# Designing a minibinder against SdhE

The target is FAD assembly factor SdhE from Gammaproteobacteria.

Target sequence: MSDDATLRRLQWRCRRGMKELDQLLCRFLEQRWADAEADERQHFESLLACEDDQLWRWFLGREAVTDPEHRAIVERILELA

Starting binder sequence: PTFIEDLMEINEEFTPDSLIFTAVMLVKVLERKHRRDPGNPRIAAMLARAQRILRRIERNGTKGPERLQRDLRAALEAVHAFEEAERQ

Predicted complex (target, then binder):
């Protein structure tokens, strides 16, 4: 019921001040969120709780993603590219 | 805008992080295209070009950033043209 409110809140959280991260995160919301299953949505929200430096290292492949739920959503975001 | 168009904009920011991000993501995009169409010589050539740029960054960091940005811009323009042709 609050999909619009939820989406607006998530859009706010995707704007982290690094254009590089913002582009990857916002593209997921724009292109996948509406059709994503509940678990994928939950994984994305969990990813948004991570620090910017951590997200940067994961997306650039500088650090392996050991948590399977974070790994799944990171790989999904990169595949949308 | 497409992801390649986003990368073109990010490359123009001309910072070390933007250059590194652009190179890494361009290789990832092209690796995916290559997996989906492995016999396509245009994709293979674009991927090899992007990989050479990324290897320069891995060896030298972002030294020579003006040349690096220029080389990335040219590589991105080739991929953008390829994607435009696919939409015809």
């Amino acid at each position: 019921m609050s999909d619009d409110a939820t989406l607006r809140r998530l859009q706010w959280r995707c704007r982290r001040g690094m254009k590089e991260l913002d582009q990857l995160l916002c593209r997921f919301l724009e292109q996948r969120w509406a059709d994503a299953e509940a678990d994928e949505r939950q994984h994305f929200e969990s990813l948004l709780a991570c620090e910017d430096d951590q997200l940067w290292r994961w997306f650039l492949g500088r650090e392996a993603v050991t948590d399977p739920e974070h790994r799944a959503i990171v790989e999904r975001i990169l595949e949308l590219a | 805008p497409t992801f390649i168009e986003d990368l073109m904009e990010i490359n123009e920011e001309f910072t070390p992080d933007s250059l590194i991000f652009t190179a890494v993501m361009l290789v990832k995009v092209l690796e995916r295209k290559h997996r989906r169409d492995p016999g396509n010589p245009r994709i293979a050539a674009m991927l090899a070009r992007a990989q050479r740029i990324l290897r320069r960054i891995e060896r030298n960091g972002t030294k020579g950033p003006e040349r690096l940005q220029r080389d990335l811009r040219a590589a991105l323009e080739a991929v953008h043209a390829f994607e435009e042709a696919e939409r015809q």

All structures and binding effects here are computed, and none was measured experimentally.

## 1. Position 28

The first step changes binder lysine 28 to arginine in helix 2, where the lysine rests against target Leu78. Predicted affinity rises sharply, and this design becomes the baseline. Arg28 keeps that contact, while binder Asp17 now meets target Met18. The broader guanidinium group may fit the site better, although the contacts hardly explain so large a gain.

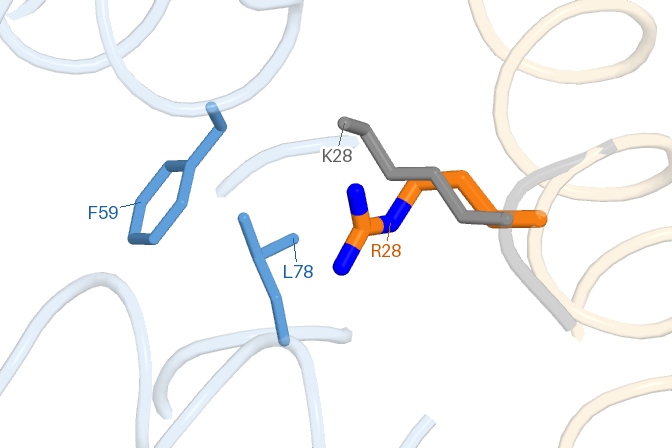
Binder lysine 28 to arginine near target Phe59 and Leu78, with the old side chain gray, the new one orange and target residues blue. Each close-up shows one of several predicted models, with close polar atoms joined by dashes; the text counts only contacts that most of the models share.

## 2. Position 11

Binder asparagine 11 to leucine alters a helix 1 residue with no persistent target contact. The design is predicted to bind much more tightly, and the change is kept. Leu11 also stays off the target, but the backbones of binder Ile10 and Glu13 gain hydrogen bonds to target Lys19, while binder Glu9 loses its salt bridge there. Leucine favors helices and may act indirectly by steadying this segment.

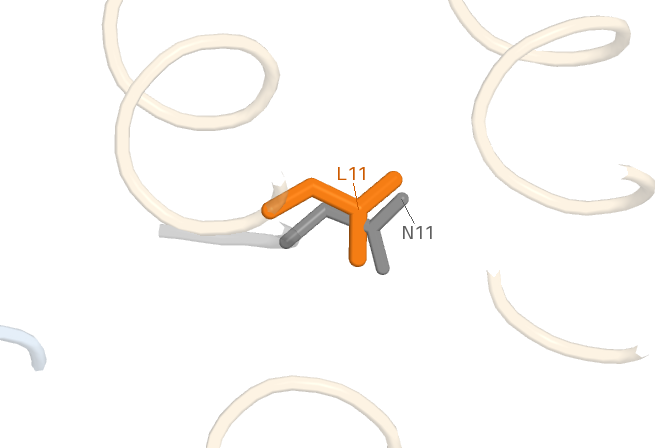
Binder asparagine 11 to leucine, with no target residue close enough to draw.

## 3. Position 13

Binder glutamate 13 to arginine replaces a loop residue whose backbone hydrogen-bonds to target Lys19. Predicted affinity falls steeply, so the baseline stands. Arg13 touches Lys19, but the backbone bonds from binder positions 10 and 13 disappear. Placing a positive charge beside the lysine is the likely cause.

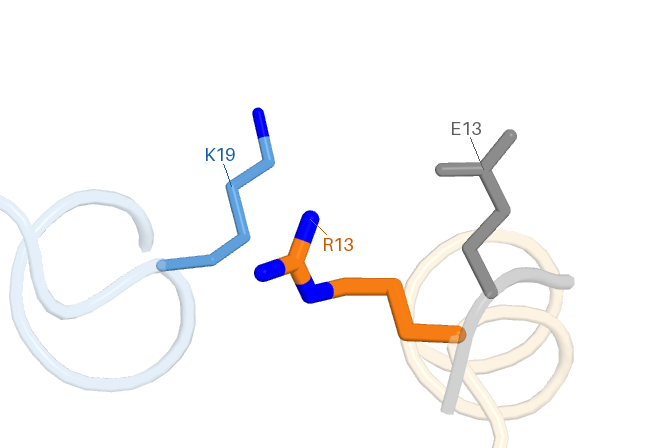
Binder glutamate 13 to arginine beside target Lys19.

## 4. Position 6

Next comes binder aspartate 6 to phenylalanine in helix 1. The aspartate contacts and hydrogen-bonds to target Gln23 and forms a salt bridge with target Arg27. The change is predicted to impair binding and is dropped. Phe6 still touches Gln23 but can make neither polar interaction, which probably accounts for the decline.

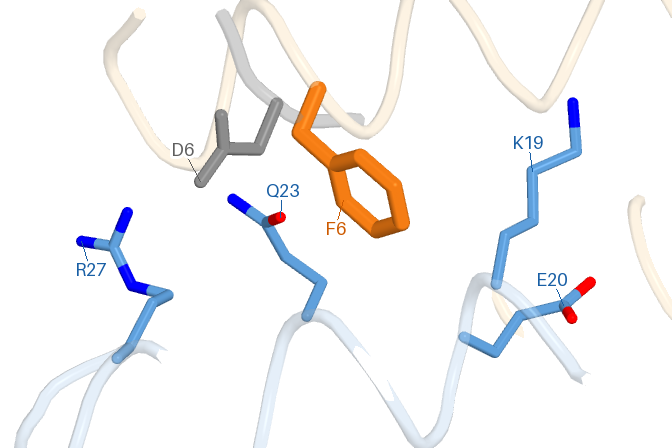
Binder aspartate 6 to phenylalanine, with target Lys19, Glu20, Gln23 and Arg27.

## 5. Positions 29 and 73

This step combines binder valine 29 to arginine with arginine 73 to lysine. Val29, in helix 2, only grazes target Ala81, and Arg73, in helix 4, has no lasting target contact. The pair outperforms the baseline in silico, and both changes carry forward. Arg29 hydrogen-bonds to the Ala81 backbone, Lys73 stays off the target, and the backbone of binder Thr2 gains a bond to target Arg27. Arginine's reach is a plausible reason, but neither change is tested alone.

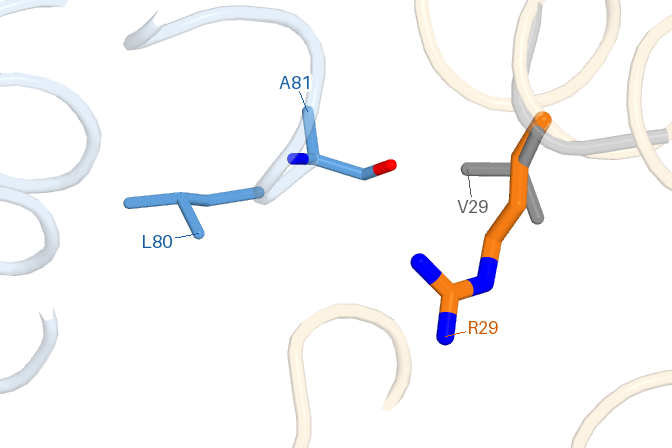
Binder valine 29 to arginine near target Leu80 and Ala81.

## 6. Positions 6 and 28

Binder aspartate 6 to tyrosine accompanies arginine 28 to valine. The original residues engage target Gln23 and Arg27, and target Leu78, respectively. This variant is far inferior by the score and is set aside. Tyr6 touches Gln23 without the hydrogen bond or salt bridge, and the short Val28 scarcely reaches Leu78. Either loss could contribute.

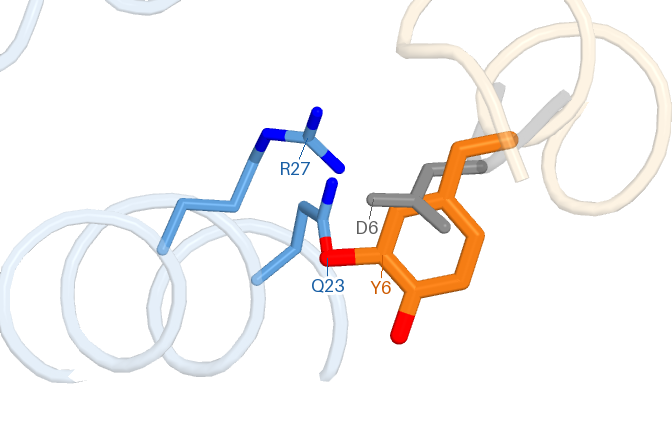
Binder aspartate 6 to tyrosine beside target Gln23 and Arg27.

## 7. Position 6

Binder aspartate 6 to tryptophan replaces the same polar partner of target Gln23 and Arg27. The design is predicted to bind more weakly, leaving the baseline in place. Trp6 spreads across target Lys19, Glu20 and Gln23, but the salt bridge goes, as do the backbone bonds from binder Pro1 and Thr2 to Arg27. Wider contact apparently cannot replace charge pairing here.

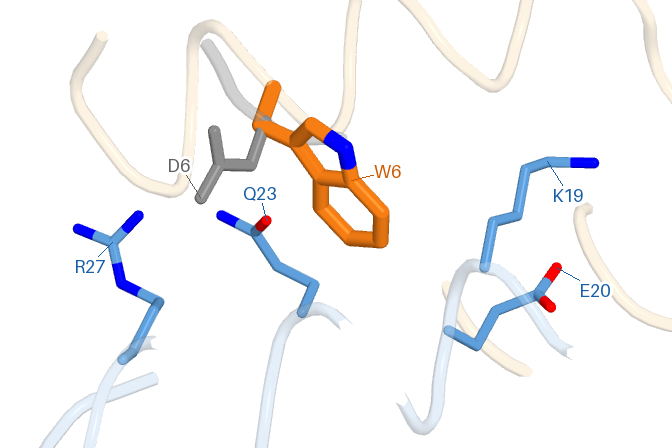
Binder aspartate 6 to tryptophan, with target Lys19, Glu20, Gln23 and Arg27.

## 8. Positions 1 and 21

The changes are binder proline 1 to arginine and phenylalanine 21 to leucine. The backbone of the terminal Pro1 bonds to target Arg27, while Phe21, in helix 2, lies against target Glu20, Leu24 and Trp56. The pair badly underperforms in silico and is discarded. No reliable binding arrangement emerges, so new contacts are unknown. Leucine may underfill the ring's site, or the added arginine may repel Arg27.

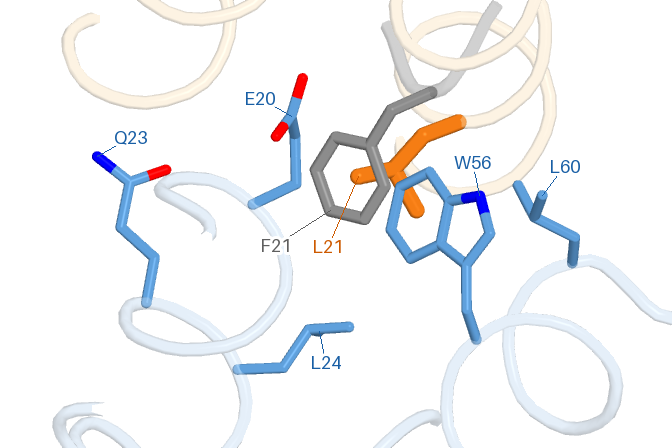
Binder phenylalanine 21 to leucine, with target Glu20, Gln23, Leu24, Trp56 and Leu60.

## 9. Positions 10 and 28

Binder isoleucine 10 to aspartate is paired with arginine 28 to tyrosine. Ile10, in helix 1, contacts target Lys19 and Glu20, and Arg28 contacts target Leu78. Predicted affinity falls, and neither change is retained. Tyr28 keeps Leu78 and adds hydrogen bonds to the target backbone at Phe59, Leu60 and Gly61. Asp10, however, loses the backbone bond to Lys19 and brings a negative charge near Glu20, which may outweigh those additions.

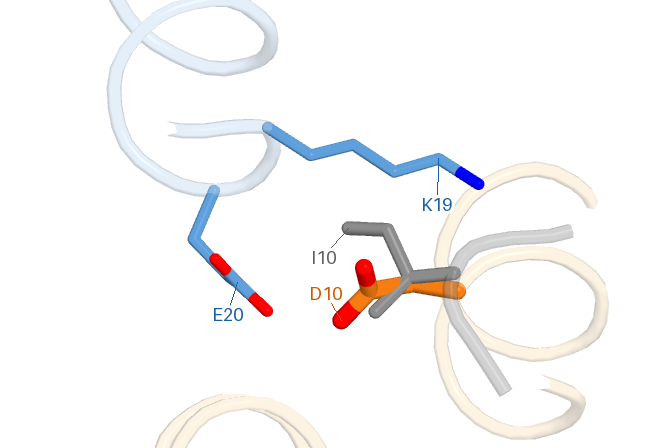
Binder isoleucine 10 to aspartate beside target Lys19 and Glu20.

## 10. Positions 1 and 21

Here binder proline 1 to tryptophan joins phenylalanine 21 to tyrosine, again altering the contacts with target Arg27 and with target Glu20, Leu24 and Trp56. The result is inferior by the score, and the baseline holds. Both new residues keep their predecessors' contacts, yet binder Ser18 loses a hydrogen bond to Glu20, and the backbone bonds to target Lys19 vanish. A small shift in seating is possible, but cannot be assigned to either change.

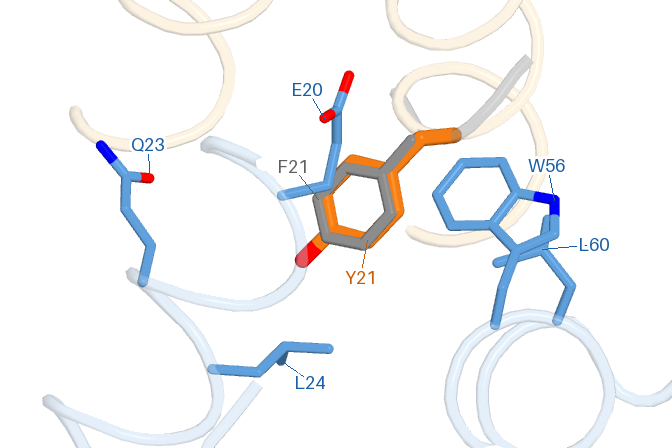
Binder phenylalanine 21 to tyrosine, with target Glu20, Gln23, Leu24, Trp56 and Leu60.

## 11. Positions 3 and 7

Binder phenylalanine 3 to methionine and leucine 7 to methionine both lie in helix 1. Phe3 touches target Gln23, Leu24, Arg27 and Ala81, whereas Leu7 has no regular target partner. Together they are predicted to impair binding and are not adopted. Met3 retains only Arg27 and Ala81, and Met7 gains no contact. The flexible chain may cover this patch less well than a ring.

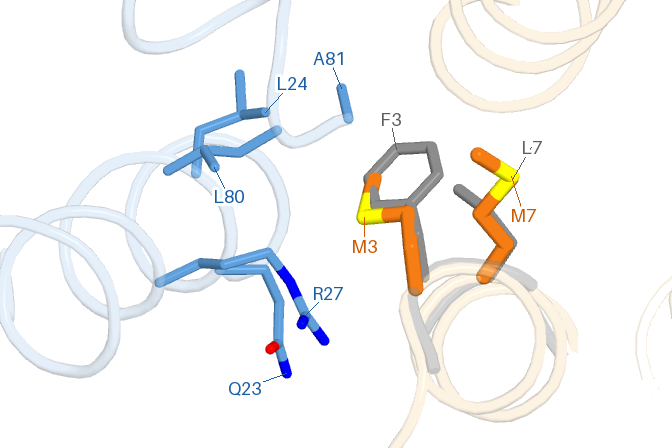
Binder phenylalanine 3 to methionine and leucine 7 to methionine, with target Gln23, Leu24, Arg27, Leu80 and Ala81.

## 12. Positions 7 and 29

Binder leucine 7 to lysine comes with arginine 29 to glutamate. Leu7 sits off the target, while Arg29 bonds to the backbone of target Ala81. Predicted affinity falls drastically, and the variant is dropped. The model cannot place the binder with confidence. Glutamate cannot donate arginine's hydrogen bond, and Lys7 could disturb the binder's own packing.

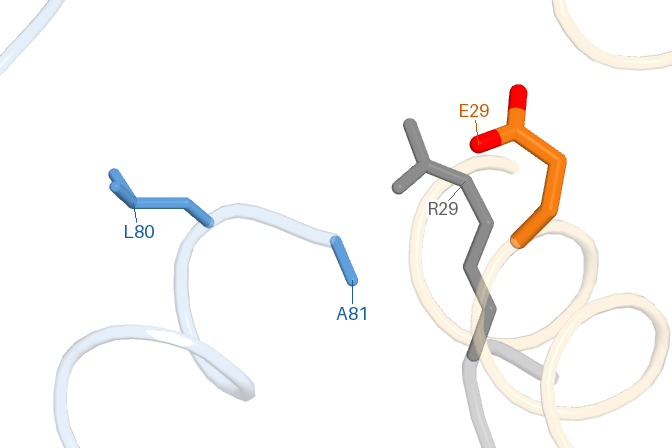
Binder arginine 29 to glutamate near target Leu80 and Ala81.

## 13. Positions 21 and 25

This step makes two changes in binder helix 2, phenylalanine 21 to leucine and methionine 25 to tryptophan. Phe21 meets target Glu20, Leu24 and Trp56, and Met25 meets target Leu78. The design is predicted to bind far more weakly, so the baseline remains. Its position on the target is again uncertain. Shrinking one side chain while enlarging its neighbor may spoil the hydrophobic fit, though Leu21 is never tested alone.

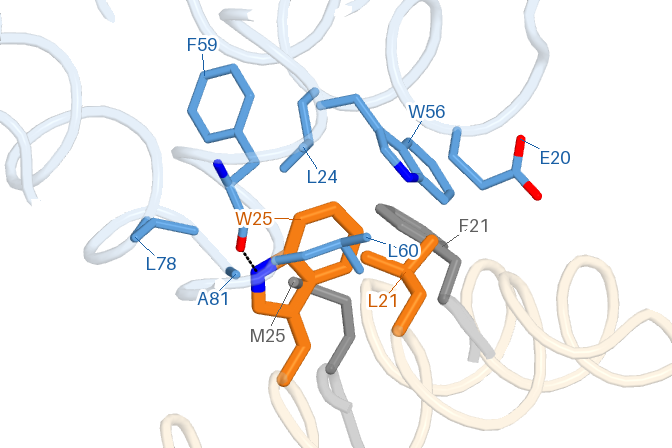
Binder phenylalanine 21 to leucine and methionine 25 to tryptophan, with target residues including Leu24, Trp56 and Leu78.

## 14. Position 13

Binder glutamate 13 to aspartate shortens the loop residue whose backbone bonds to target Lys19. Predicted affinity is essentially unchanged, and the baseline keeps glutamate. Asp13 trades the backbone bond for a salt bridge with Lys19. Alongside step 3, this suggests that charge matters more than length here.

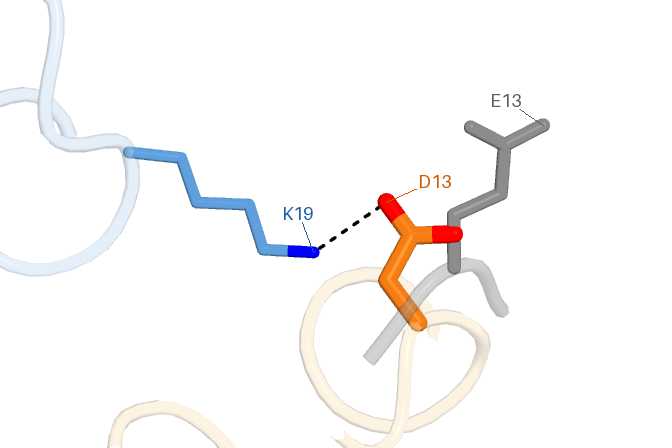
Binder glutamate 13 to aspartate beside target Lys19.

## 15. Positions 6 and 29

Binder aspartate 6 to histidine and arginine 29 to histidine replace the partners of target Gln23 and Arg27, and of target Ala81. The combination underperforms in silico by a wide margin and is not kept. His6 hydrogen-bonds to Gln23 and Arg27 but forms no salt bridge, and His29 only brushes Ala81. Binder Pro1 and Thr2 also release Arg27. Histidine probably lacks the charge suited to one site and the reach suited to the other.

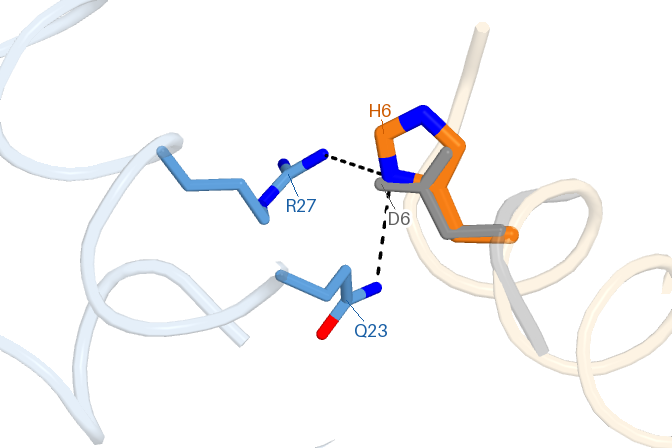
Binder aspartate 6 to histidine beside target Gln23 and Arg27.

## 16. Position 7

Binder leucine 7 to tyrosine enlarges a helix 1 residue with no sustained target contact. The change is predicted to impair binding severely, and leucine stays. Tyr7 reaches target Gln23, but binder Pro1, Thr2 and Phe3 all lose contact with target Arg27. The ring may push the binder's N-terminus out of position.

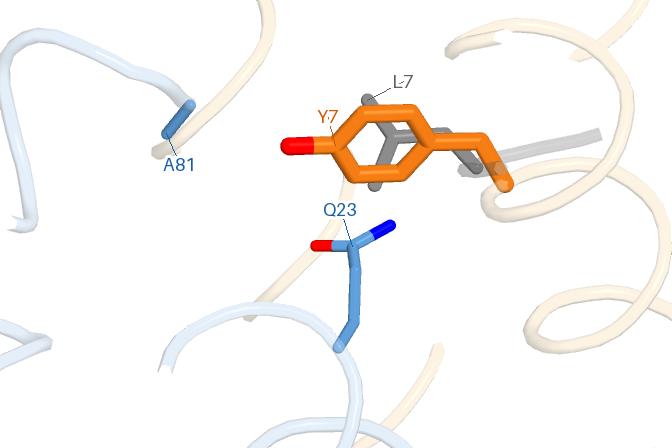
Binder leucine 7 to tyrosine, with target Gln23 and Ala81.

## Final design and interface requirements

The best design comes from step 5 and carries Leu11, Arg28, Arg29 and Lys73. It is far superior to the start by the score, and its interface is predicted with confidence.

Final binder sequence: PTFIEDLMEILEEFTPDSLIFTAVMLVRRLERKHRRDPGNPRIAAMLARAQRILRRIERNGTKGPERLQRDLKAALEAVHAFEEAERQ

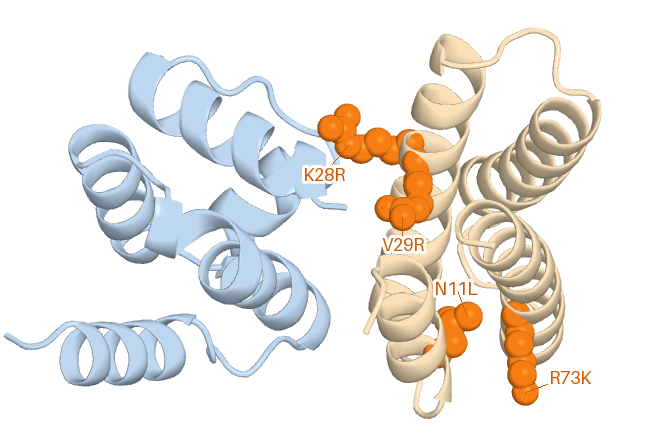
The final complex, with the target pale blue, the binder pale orange and side chains that differ from the start as orange spheres.

Around target Lys19, Gln23 and Arg27, the predictions favor acidic binder side chains: aspartate at 6 and either glutamate or aspartate at 13. Backbone hydrogen bonds from binder positions 1, 2, 10 and 13 supplement them, and leucine at 11 appears to help indirectly.

The nonpolar contacts come mainly from binder Phe3 and Phe21 around target Leu24, with Phe21 also on target Trp56, binder Ile10 on target Lys19 and Glu20, binder Val24 on target Leu60, and binder Met25 on target Leu78. The predictions favor keeping these, although Val24 is untested and the others are altered only in pairs. Near target Leu78 and Ala81, they favor long, basic side chains, with arginine at binder position 28 and, less certainly, 29.

The computed results argue against aromatic residues at binder position 6, tyrosine at 7 and positive charge at 13. On evidence from paired changes alone, they also disfavor an acid at 10 or 29, valine at 28 and leucine at 21.